Mutations in a minibinder against Rhodanobacter chorismate lyase

The target is chorismate lyase from Rhodanobacter, or possibly one domain of it.

Target sequence: MFTPWWRQRRACCPQASGTAPCRRWLRIAPASLVAALPALDSVLYMPLAARGPELSALPRGLLAETPQLAPLLRVRWLMAVSVIAVDGPHEWIDGLDRTGQPCVRLHLLPDTDYLGWDRLLAGGEPAAAMPRTPHLQAVDAYPLRFHRRRLAGLDVLRGELAAGLSPLGRQLAGRIAYVHTGQRDRQFR

Starting binder, 85 residues: MKKITTEDVKNFLSDKMDYLESIFNESKEDLEEAIENAFDEFDEMDDEFRSNNGDSEEAKEVLRAISEAKYEFLQFALEVLAKKQ

A model of the two together, with the target as the first chain:
């Protein structure tokens, strides 16, 4: 077994047999997602490329402090994935907009708060499995901590680059970023 | 009614920033209310524009301008509230 951090991790997919992925589909409101994100601590955030211009209005009363976080406000569905690969277990959450198009990925890191991760998923309502596997085209990958602040009755989602990732967390984040973007270490503002 | 242009969006942003500065010495509650109202107006502008326009490149440019103006105003509002405290 390759890393001790994954040995305590079973909430997303209680029992995987062999190497087949385990998927859970959840419905979630944007406000609920935004409220749950700060409890994750450090997590790898990947906004996904949109096919064509964004024409959907964002929910009122919720703001993203930077454009890179705006895709999180469009999420209406989650697909939680757990898979055991050659290099150990991997867990991520794909966020899908109201049309079913993937718009974000959150990838679990050793530095992620696993209770916060489980609470985020518990806040979703179980939904019917969709037979399609989304095609991922990440724009960037950011190891972030999320913060929520109140601004005059508005909820503002803020992200900051996660400082002090463990060596294993940095290695995993870098590997995932390379595979999914071909780009590294974009400046987060 | 005239079609909203990117220049109209920039002028709207400038007007909201100027107003917020003009009431800086009012209570923090008054500043917060003004900020909330400004974002409601940005969202109304976005909704109205989408309702009245298609998906031409010109329309996309205006929607992008509205989004950029909201981000700029948010940064300004955060700075104003930080100075108030």
């Amino acid at each position: 077994m390759f890393t001790p951090w994954w040995r305590q991790r079973r909430a997303c997919c209680p029992q995987a047999s062999g190497t087949a992925p385990c998927r859970r589909w959840l419905r979630i409101a944007p406000a609920s997602l935004v409220a749950a994100l700060p409890a994750l601590d450090s997590v790898l955030y990947m906004p996904l490329a949109a096919r064509g211009p964004e024409l959907s209005a964002l929910p009122r009363g919720l703001l993203a402090e930077t454009p890179q976080l705006a895709p999180l406000l469009r999420v209406r569905w989650l697909m939680a994935v757990s898979v055991i690969a050659v290099d150990g277990p991997h867990e991520w959450i794909d966020g899908l907009d109201r049309t079913g198009q993937p718009c974000v990925r959150l990838h679990l890191l050793p530095d992620t708060d696993y209770l916060g991760w489980d609470r985020l998923l518990a806040g979703g309502e179980p939904a019917a499995a969709m037979p399609r596997t989304p095609h991922l085209q990440a724009v960037d990958a950011y190891p972030l901590r999320f913060h929520r602040r109140r601004l005059a009755g508005l909820d503002v989602l803020r992200g900051e680059l996660a400082a002090g990732l463990s060596p294993l967390g940095r290695q995993l984040a870098g590997r995932i970023a390379y595979v999914h973007t071909g780009q590294r270490d974009r400046q987060f503002r | 009614m005239k079609k909203i242009t990117t220049e109209d969006v920039k002028n709207f942003l400038s007007d909201k920033m100027d107003y917020l500065e003009s009431i800086f010495n009012e209570s923090k509650e008054d500043l917060e209310e003004a900020i909330e109202n400004a974002f409601d107006e940005f969202d109304e502008m976005d909704d109205e524009f989408r309702s009245n326009n298609g998906d031409s490149e010109e329309a996309k440019e205006v929607l992008r301008a509205i989004s950029e103006a909201k981000y700029e105003f948010l940064q300004f509002a955060l700075e104003v509230l930080a100075k108030k405290q």

The site comprises target residues 55–67, which run through loop and strand into a helix, nearby A70 and R74, and a strand–loop–strand segment from R149 to V156. The binder faces it with helices 2 and 3. All structures and binding outcomes here are computed, not measured. Each candidate is made from and compared with the template, the best design so far. Mutations always refer to the binder.

1. The F39N variant is predicted to bind the target less well. In helix 2, F39 rests against target L63 and L154, whereas the variant cannot be placed reliably. A small polar amide is presumably a poor partner for two leucines. The template is unchanged.

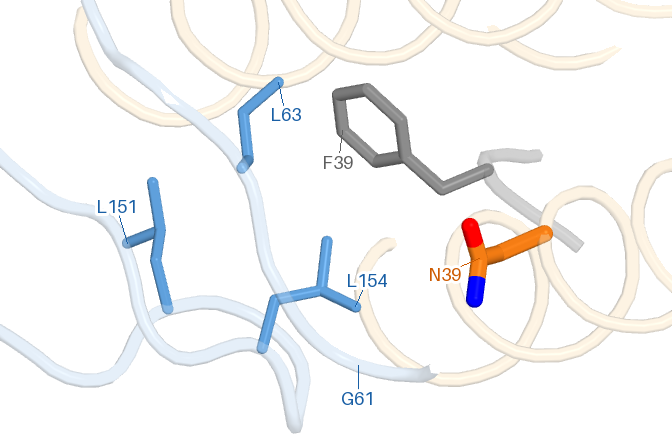
F39N near target G61, L63, L151 and L154, with the old side chain gray, the new one orange and target residues blue. Each close-up shows one of several predicted models, with close polar atoms joined by dashes; the description keeps to bonds found in a majority of the models.

2. E44D is predicted to stabilize the complex. Both acids at this helix 2 position form a salt bridge with target R60, and binder R50 gains a hydrogen bond to the backbone of target E54. The shorter side chain may hold the charge pair in a better geometry. This candidate becomes the template.

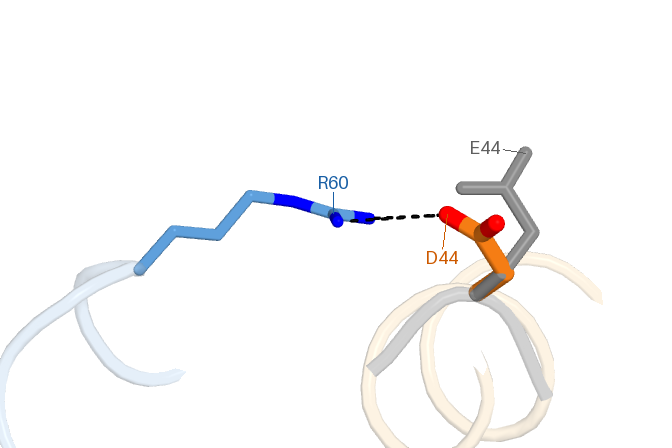
E44D beside target R60.

3. Together, I35Y, K60M and L78M sharply lower predicted affinity. In the template, I35 grazes target L151 and A152, K60 grazes target P53, and L78 in helix 3 lies against target E65, R149 and L151. The variant has no dependable binding mode, so no single mutation can be blamed, and all are dropped.

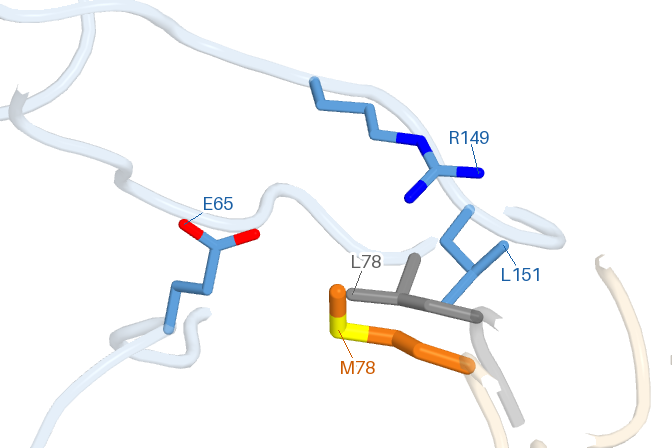
L78M with target E65, R149 and L151.

4. D47E with S67L probably leaves the binder holding the target more tightly. The longer acid keeps the salt bridge to target R60, while L67 in helix 3 brushes target L58 and R74, where serine made no lasting contact. Binder D43 gains a backbone hydrogen bond with target R60, though the bond from R50 to target E54 and the contact of E32 with target A152 go. Extra reach or added nonpolar surface could account for the gain. Both mutations enter the template.

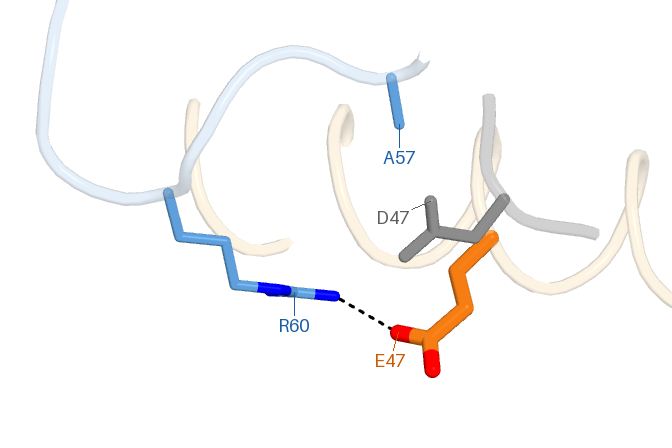
D47E with target A57 and R60.

5. The predicted effect of D40G with L63W is neutral. Position 40 only skims target R60 either way. Tryptophan turns the faint contact of binder L63 with target L55 into fuller packing against target E54 and L55, but binder K60 moves from target L55 to P53 and the D43 hydrogen bond is lost. These changes may cancel, and the template stays.

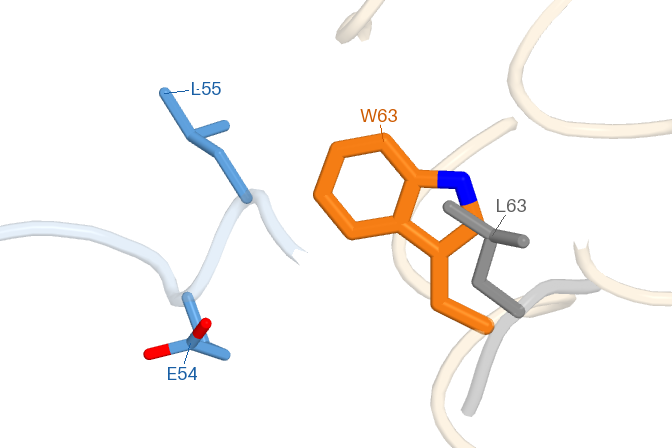
L63W beside target E54 and L55.

6. L78E is likely a major setback. Leucine lies against target E65 and R149; glutamate forms a salt bridge with R149 and touches target L151, but brings its negative charge close to E65. The binder shifts, and I35, E36 and D43 each lose a contact. Repulsion and the loss of a nonpolar side chain plausibly outweigh the new bridge. The mutation is discarded.

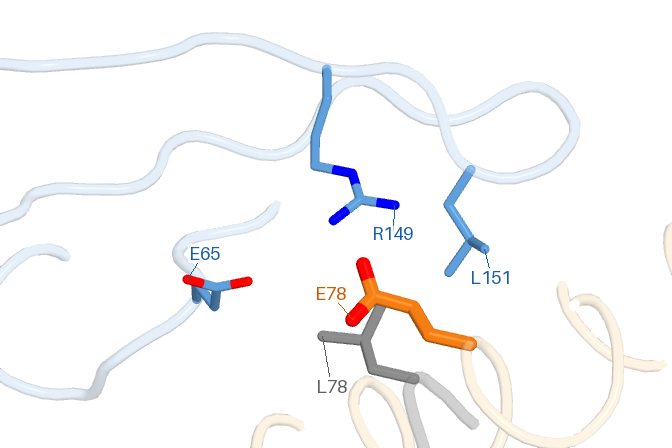
L78E among target E65, R149 and L151.

7. The variant with D43Y and L78V is predicted to bind far less well. Tyrosine still touches target R60 and, in place of the backbone bond with it, hydrogen-bonds to the backbone of target P59 and L62. Valine trades target E65 and R149 for L151, which binder I35 no longer touches. Removing an acid beside R60 or shortening residue 78 could be responsible. Neither is kept.

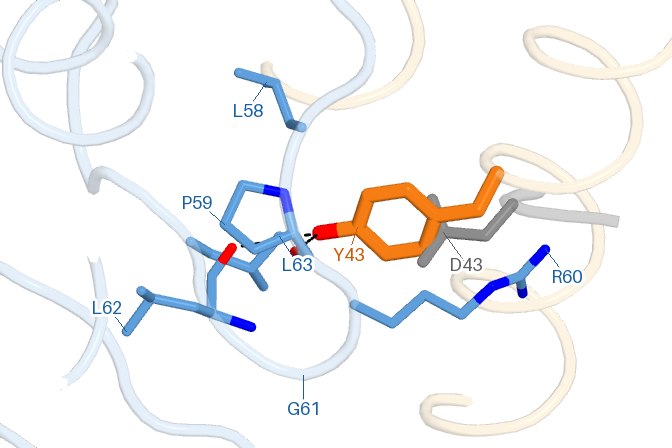
D43Y along target residues L58 to L63.

8. L74K with L78M strongly destabilizes the modelled complex. In helix 3, L74 contacts target L63, E65 and V156. Lysine loses V156 and hydrogen-bonds to the E65 backbone, while binder Q75 loses its own bond there. Methionine contacts target L151 instead of E65 and R149. A charge beside nonpolar residues may be costly, but the two effects cannot be separated. The template stands.

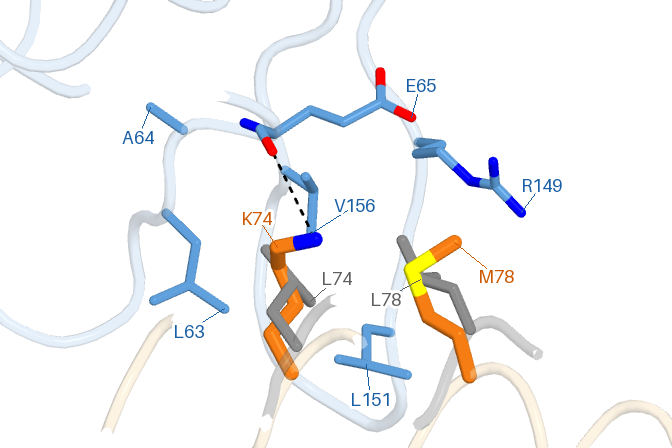
L74K and L78M with target L63, A64, E65, R149, L151 and V156.

9. Together, Y71F, Q75K and K83A, all in helix 3, raise predicted affinity. Y71 touches target T66 and P67, and phenylalanine extends this to A64 and E65. K75 gives up the glutamine's hydrogen bond to the target E65 backbone, and position 83 stays clear of the target. A ring that settles more closely without its hydroxyl is a plausible cause, though it is not tested alone. All three join the template.

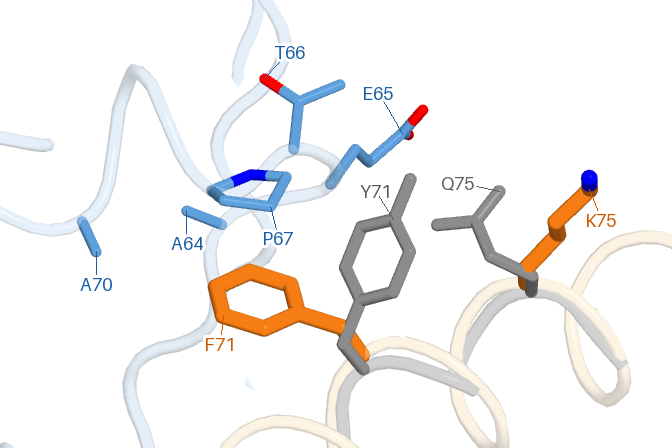
Y71F and Q75K near target A64, E65, T66, P67 and A70.

10. F39H, D46H and R50E probably leave the binder holding the target about as tightly. H39 keeps the contacts with target L63 and L154, suggesting that another flat ring can serve. E50 touches target S56 but loses the arginine's hydrogen bond to the target L55 backbone. H46 bonds to the backbone of target L55 and A57, where aspartate only grazed A57, and so may compensate. The template is retained.

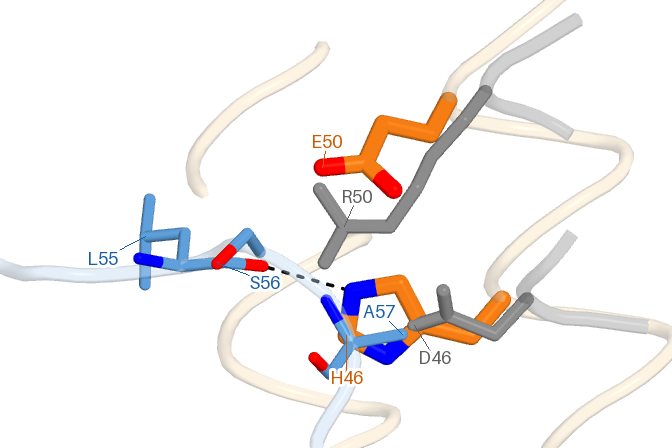
R50E and D46H beside target L55, S56 and A57.

11. The predicted effect of R50M is strongly detrimental. In helix 2, R50 hydrogen-bonds to the target L55 backbone and lies against A57, whereas methionine makes no persistent contact. Binder E36 and D43 also lose contacts, although D40 gains a salt bridge with target R60. Unlike candidate 10, this one supplies no replacement bond to the loop, which may explain the difference. It is not adopted.

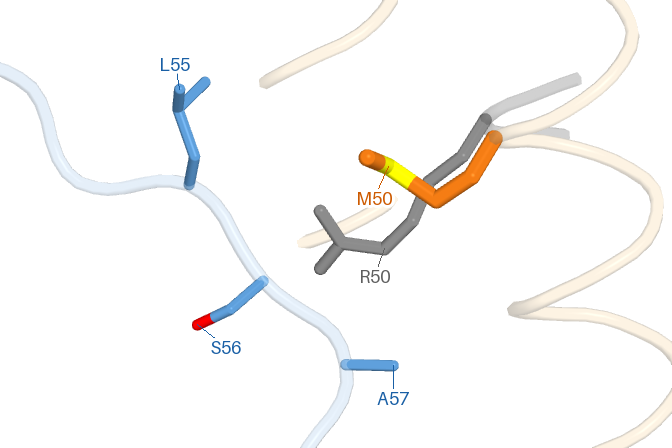
R50M beside target L55, S56 and A57.

12. The combination of I35M, F39L and L78K is likely a large step back. In the template, I35 meets target L151, F39 meets target L63 and L154, and L78 meets target E65. The variant finds no reliable placement. Altering three nonpolar contacts at once may be too disruptive, but their shares are unknown, and none is kept.

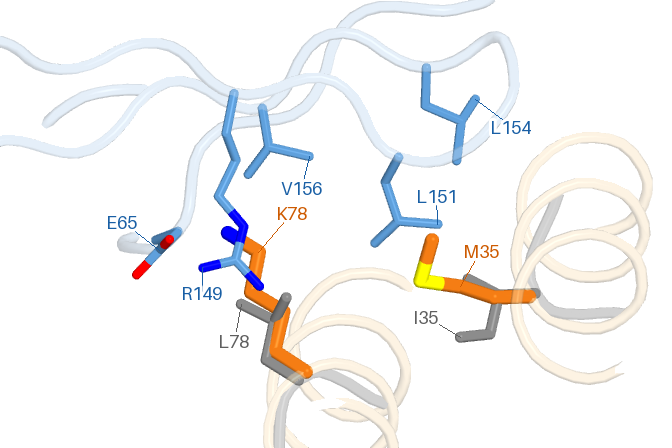
L78K and I35M, laid onto the template's pose, with target E65, R149, L151, L154 and V156.

13. The L63T variant is expected to bind much less well. Binder L63 has no stable target contact in this template, and threonine only brushes target L55. Binder E36, D43 and L74 each lose a contact, but the local contacts do not explain so large a drop. Threonine, branched near the backbone, may support helix 3 less well than leucine or tryptophan. Leucine stays.

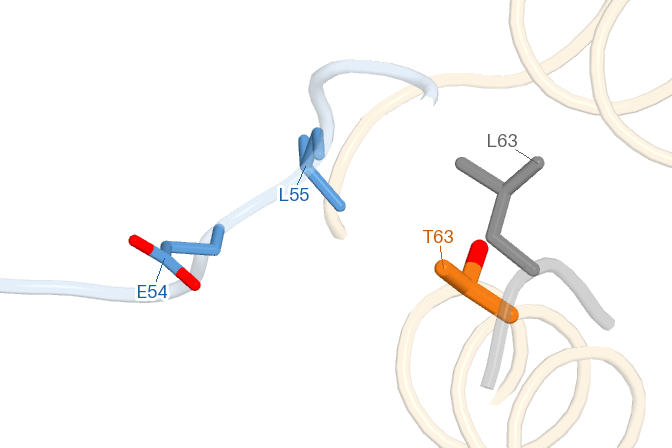
L63T near target E54 and L55.

14. D44G, K60R and L81Q are predicted to destabilize the complex. Glycine removes a salt bridge to target R60, although binder D40 forms one. The new arginine touches target P53 instead of L55. Q81 keeps the leucine's contact with target L151 and adds hydrogen bonds to the backbone of target R150 and A152. Losing the acid at 44 is one possible cause of the decline. The template is unchanged.

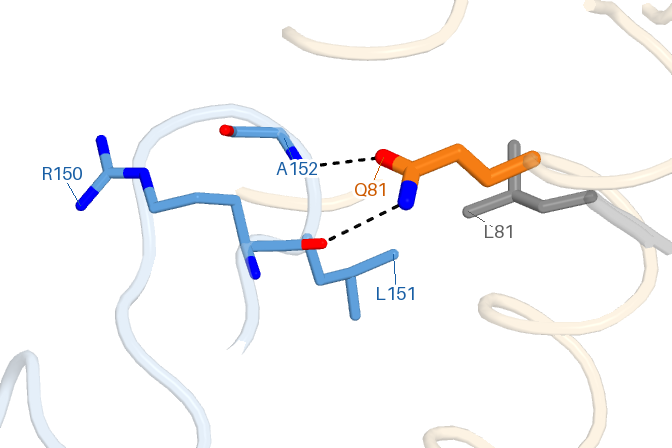
L81Q with target R150, L151 and A152.

15. A34V with K60Q keeps predicted affinity about level. Position 34 in helix 2 does not engage the target with either side chain. Glutamine exchanges the lysine's packing against target L55 for light contact with target P53, E54 and L55, so a positive charge here seems dispensable. Neither mutation is carried forward.

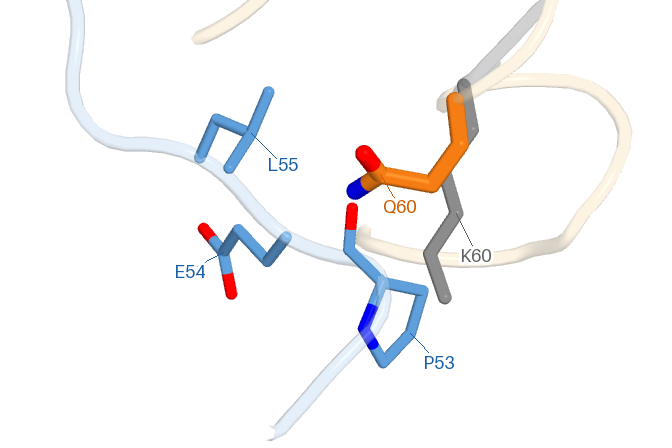
K60Q near target P53, E54 and L55.

16. D44F probably leaves the binder holding the target far less tightly. D44 pairs with target R60, and with phenylalanine no trustworthy complex emerges. A bulky, uncharged ring cannot make that salt bridge and may also crowd the arginine. Aspartate stays.

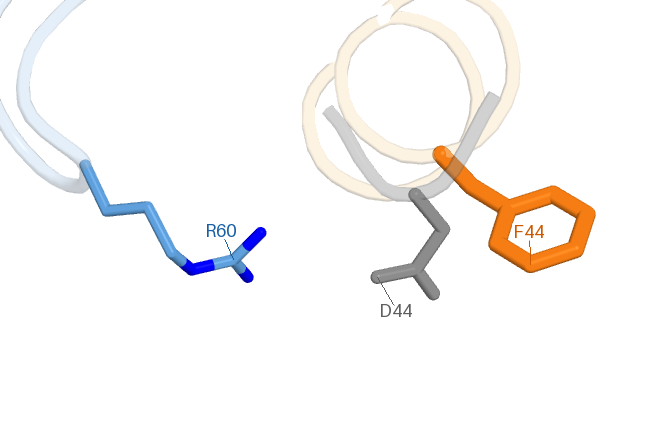
D44F beside target R60.

17. The predicted effect of E47T, K60D and L74V is detrimental. Threonine reduces the salt bridge with target R60 to a hydrogen bond. D60 still touches target L55, and V74 still touches target L63 and E65. The lost charge pair is the clearest local change, though its role is not isolated. The template remains.

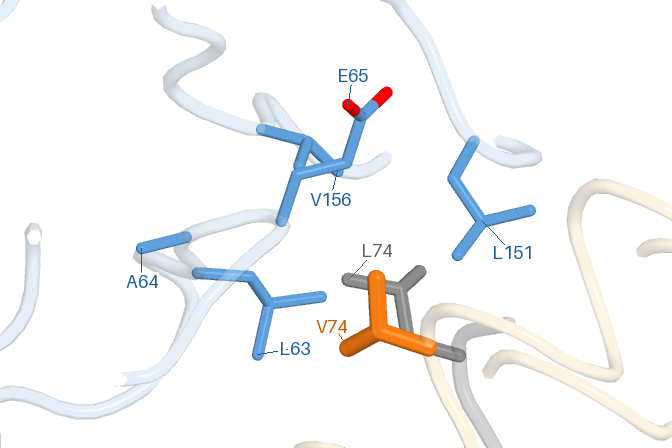
L74V with target L63, A64, E65, L151 and V156.

18. E32F with F71W is likely a severe setback. In the template, E32 lies against target L151 and F71 spans target A64 to P67; the variant cannot be positioned with any certainty. Either larger side chain might overfill its space. Both are dropped.

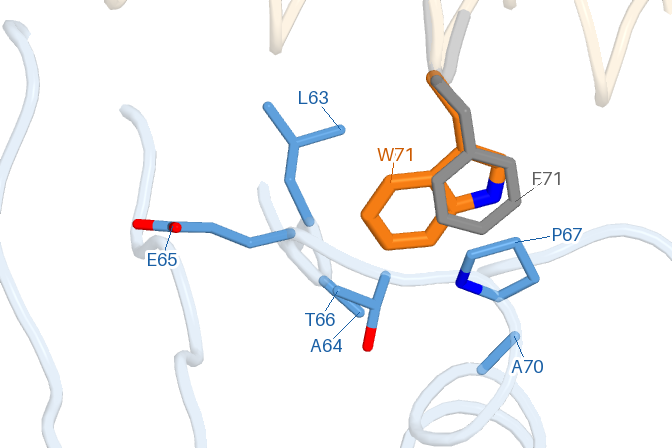
F71W, laid onto the template's pose, with target L63, A64, E65, T66, P67 and A70.

The best design is candidate 9, which carries E44D, D47E, S67L, Y71F, Q75K and K83A. It is predicted to bind far better than the starting binder, with a confidently modelled interface.

Final sequence: MKKITTEDVKNFLSDKMDYLESIFNESKEDLEEAIENAFDEFDDMDEEFRSNNGDSEEAKEVLRAILEAKFEFLKFALEVLAAKQ

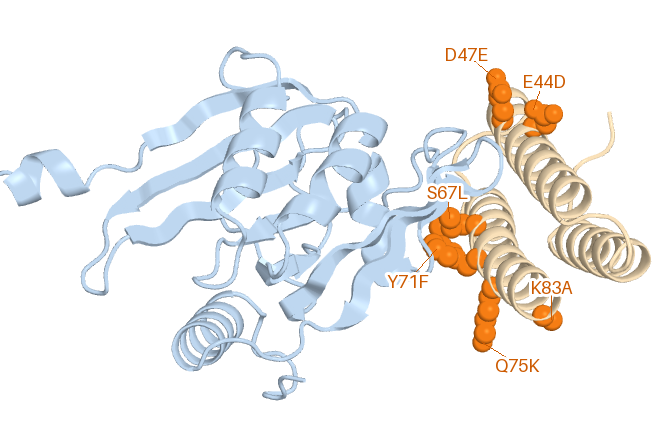
The final complex, with the target pale blue, the binder pale orange and side chains that differ from the start as orange spheres.

The predictions favor acids around target R60, with aspartate at binder 44 and glutamate at 47, alongside D43. They also favor a hydrogen bond to the target L55 backbone, supplied by R50 or possibly by histidine at 46. The nonpolar side of the site is best served by a flat ring at binder 39 against target L63 and L154, with I35 and L81 against target L151. Along helix 3, the favored set is L67 against target L58, F71 across target A64 to P67, and L74 and L78 beside target E65.

The single changes to avoid on these predictions are asparagine at binder 39, phenylalanine at 44, methionine at 50, threonine at 63 and glutamate at 78. Every candidate that replaces L78 fares far worse, though most carry other mutations too. Added hydrogen bonds or salt bridges do not reliably make up for disturbing the contacts already in place.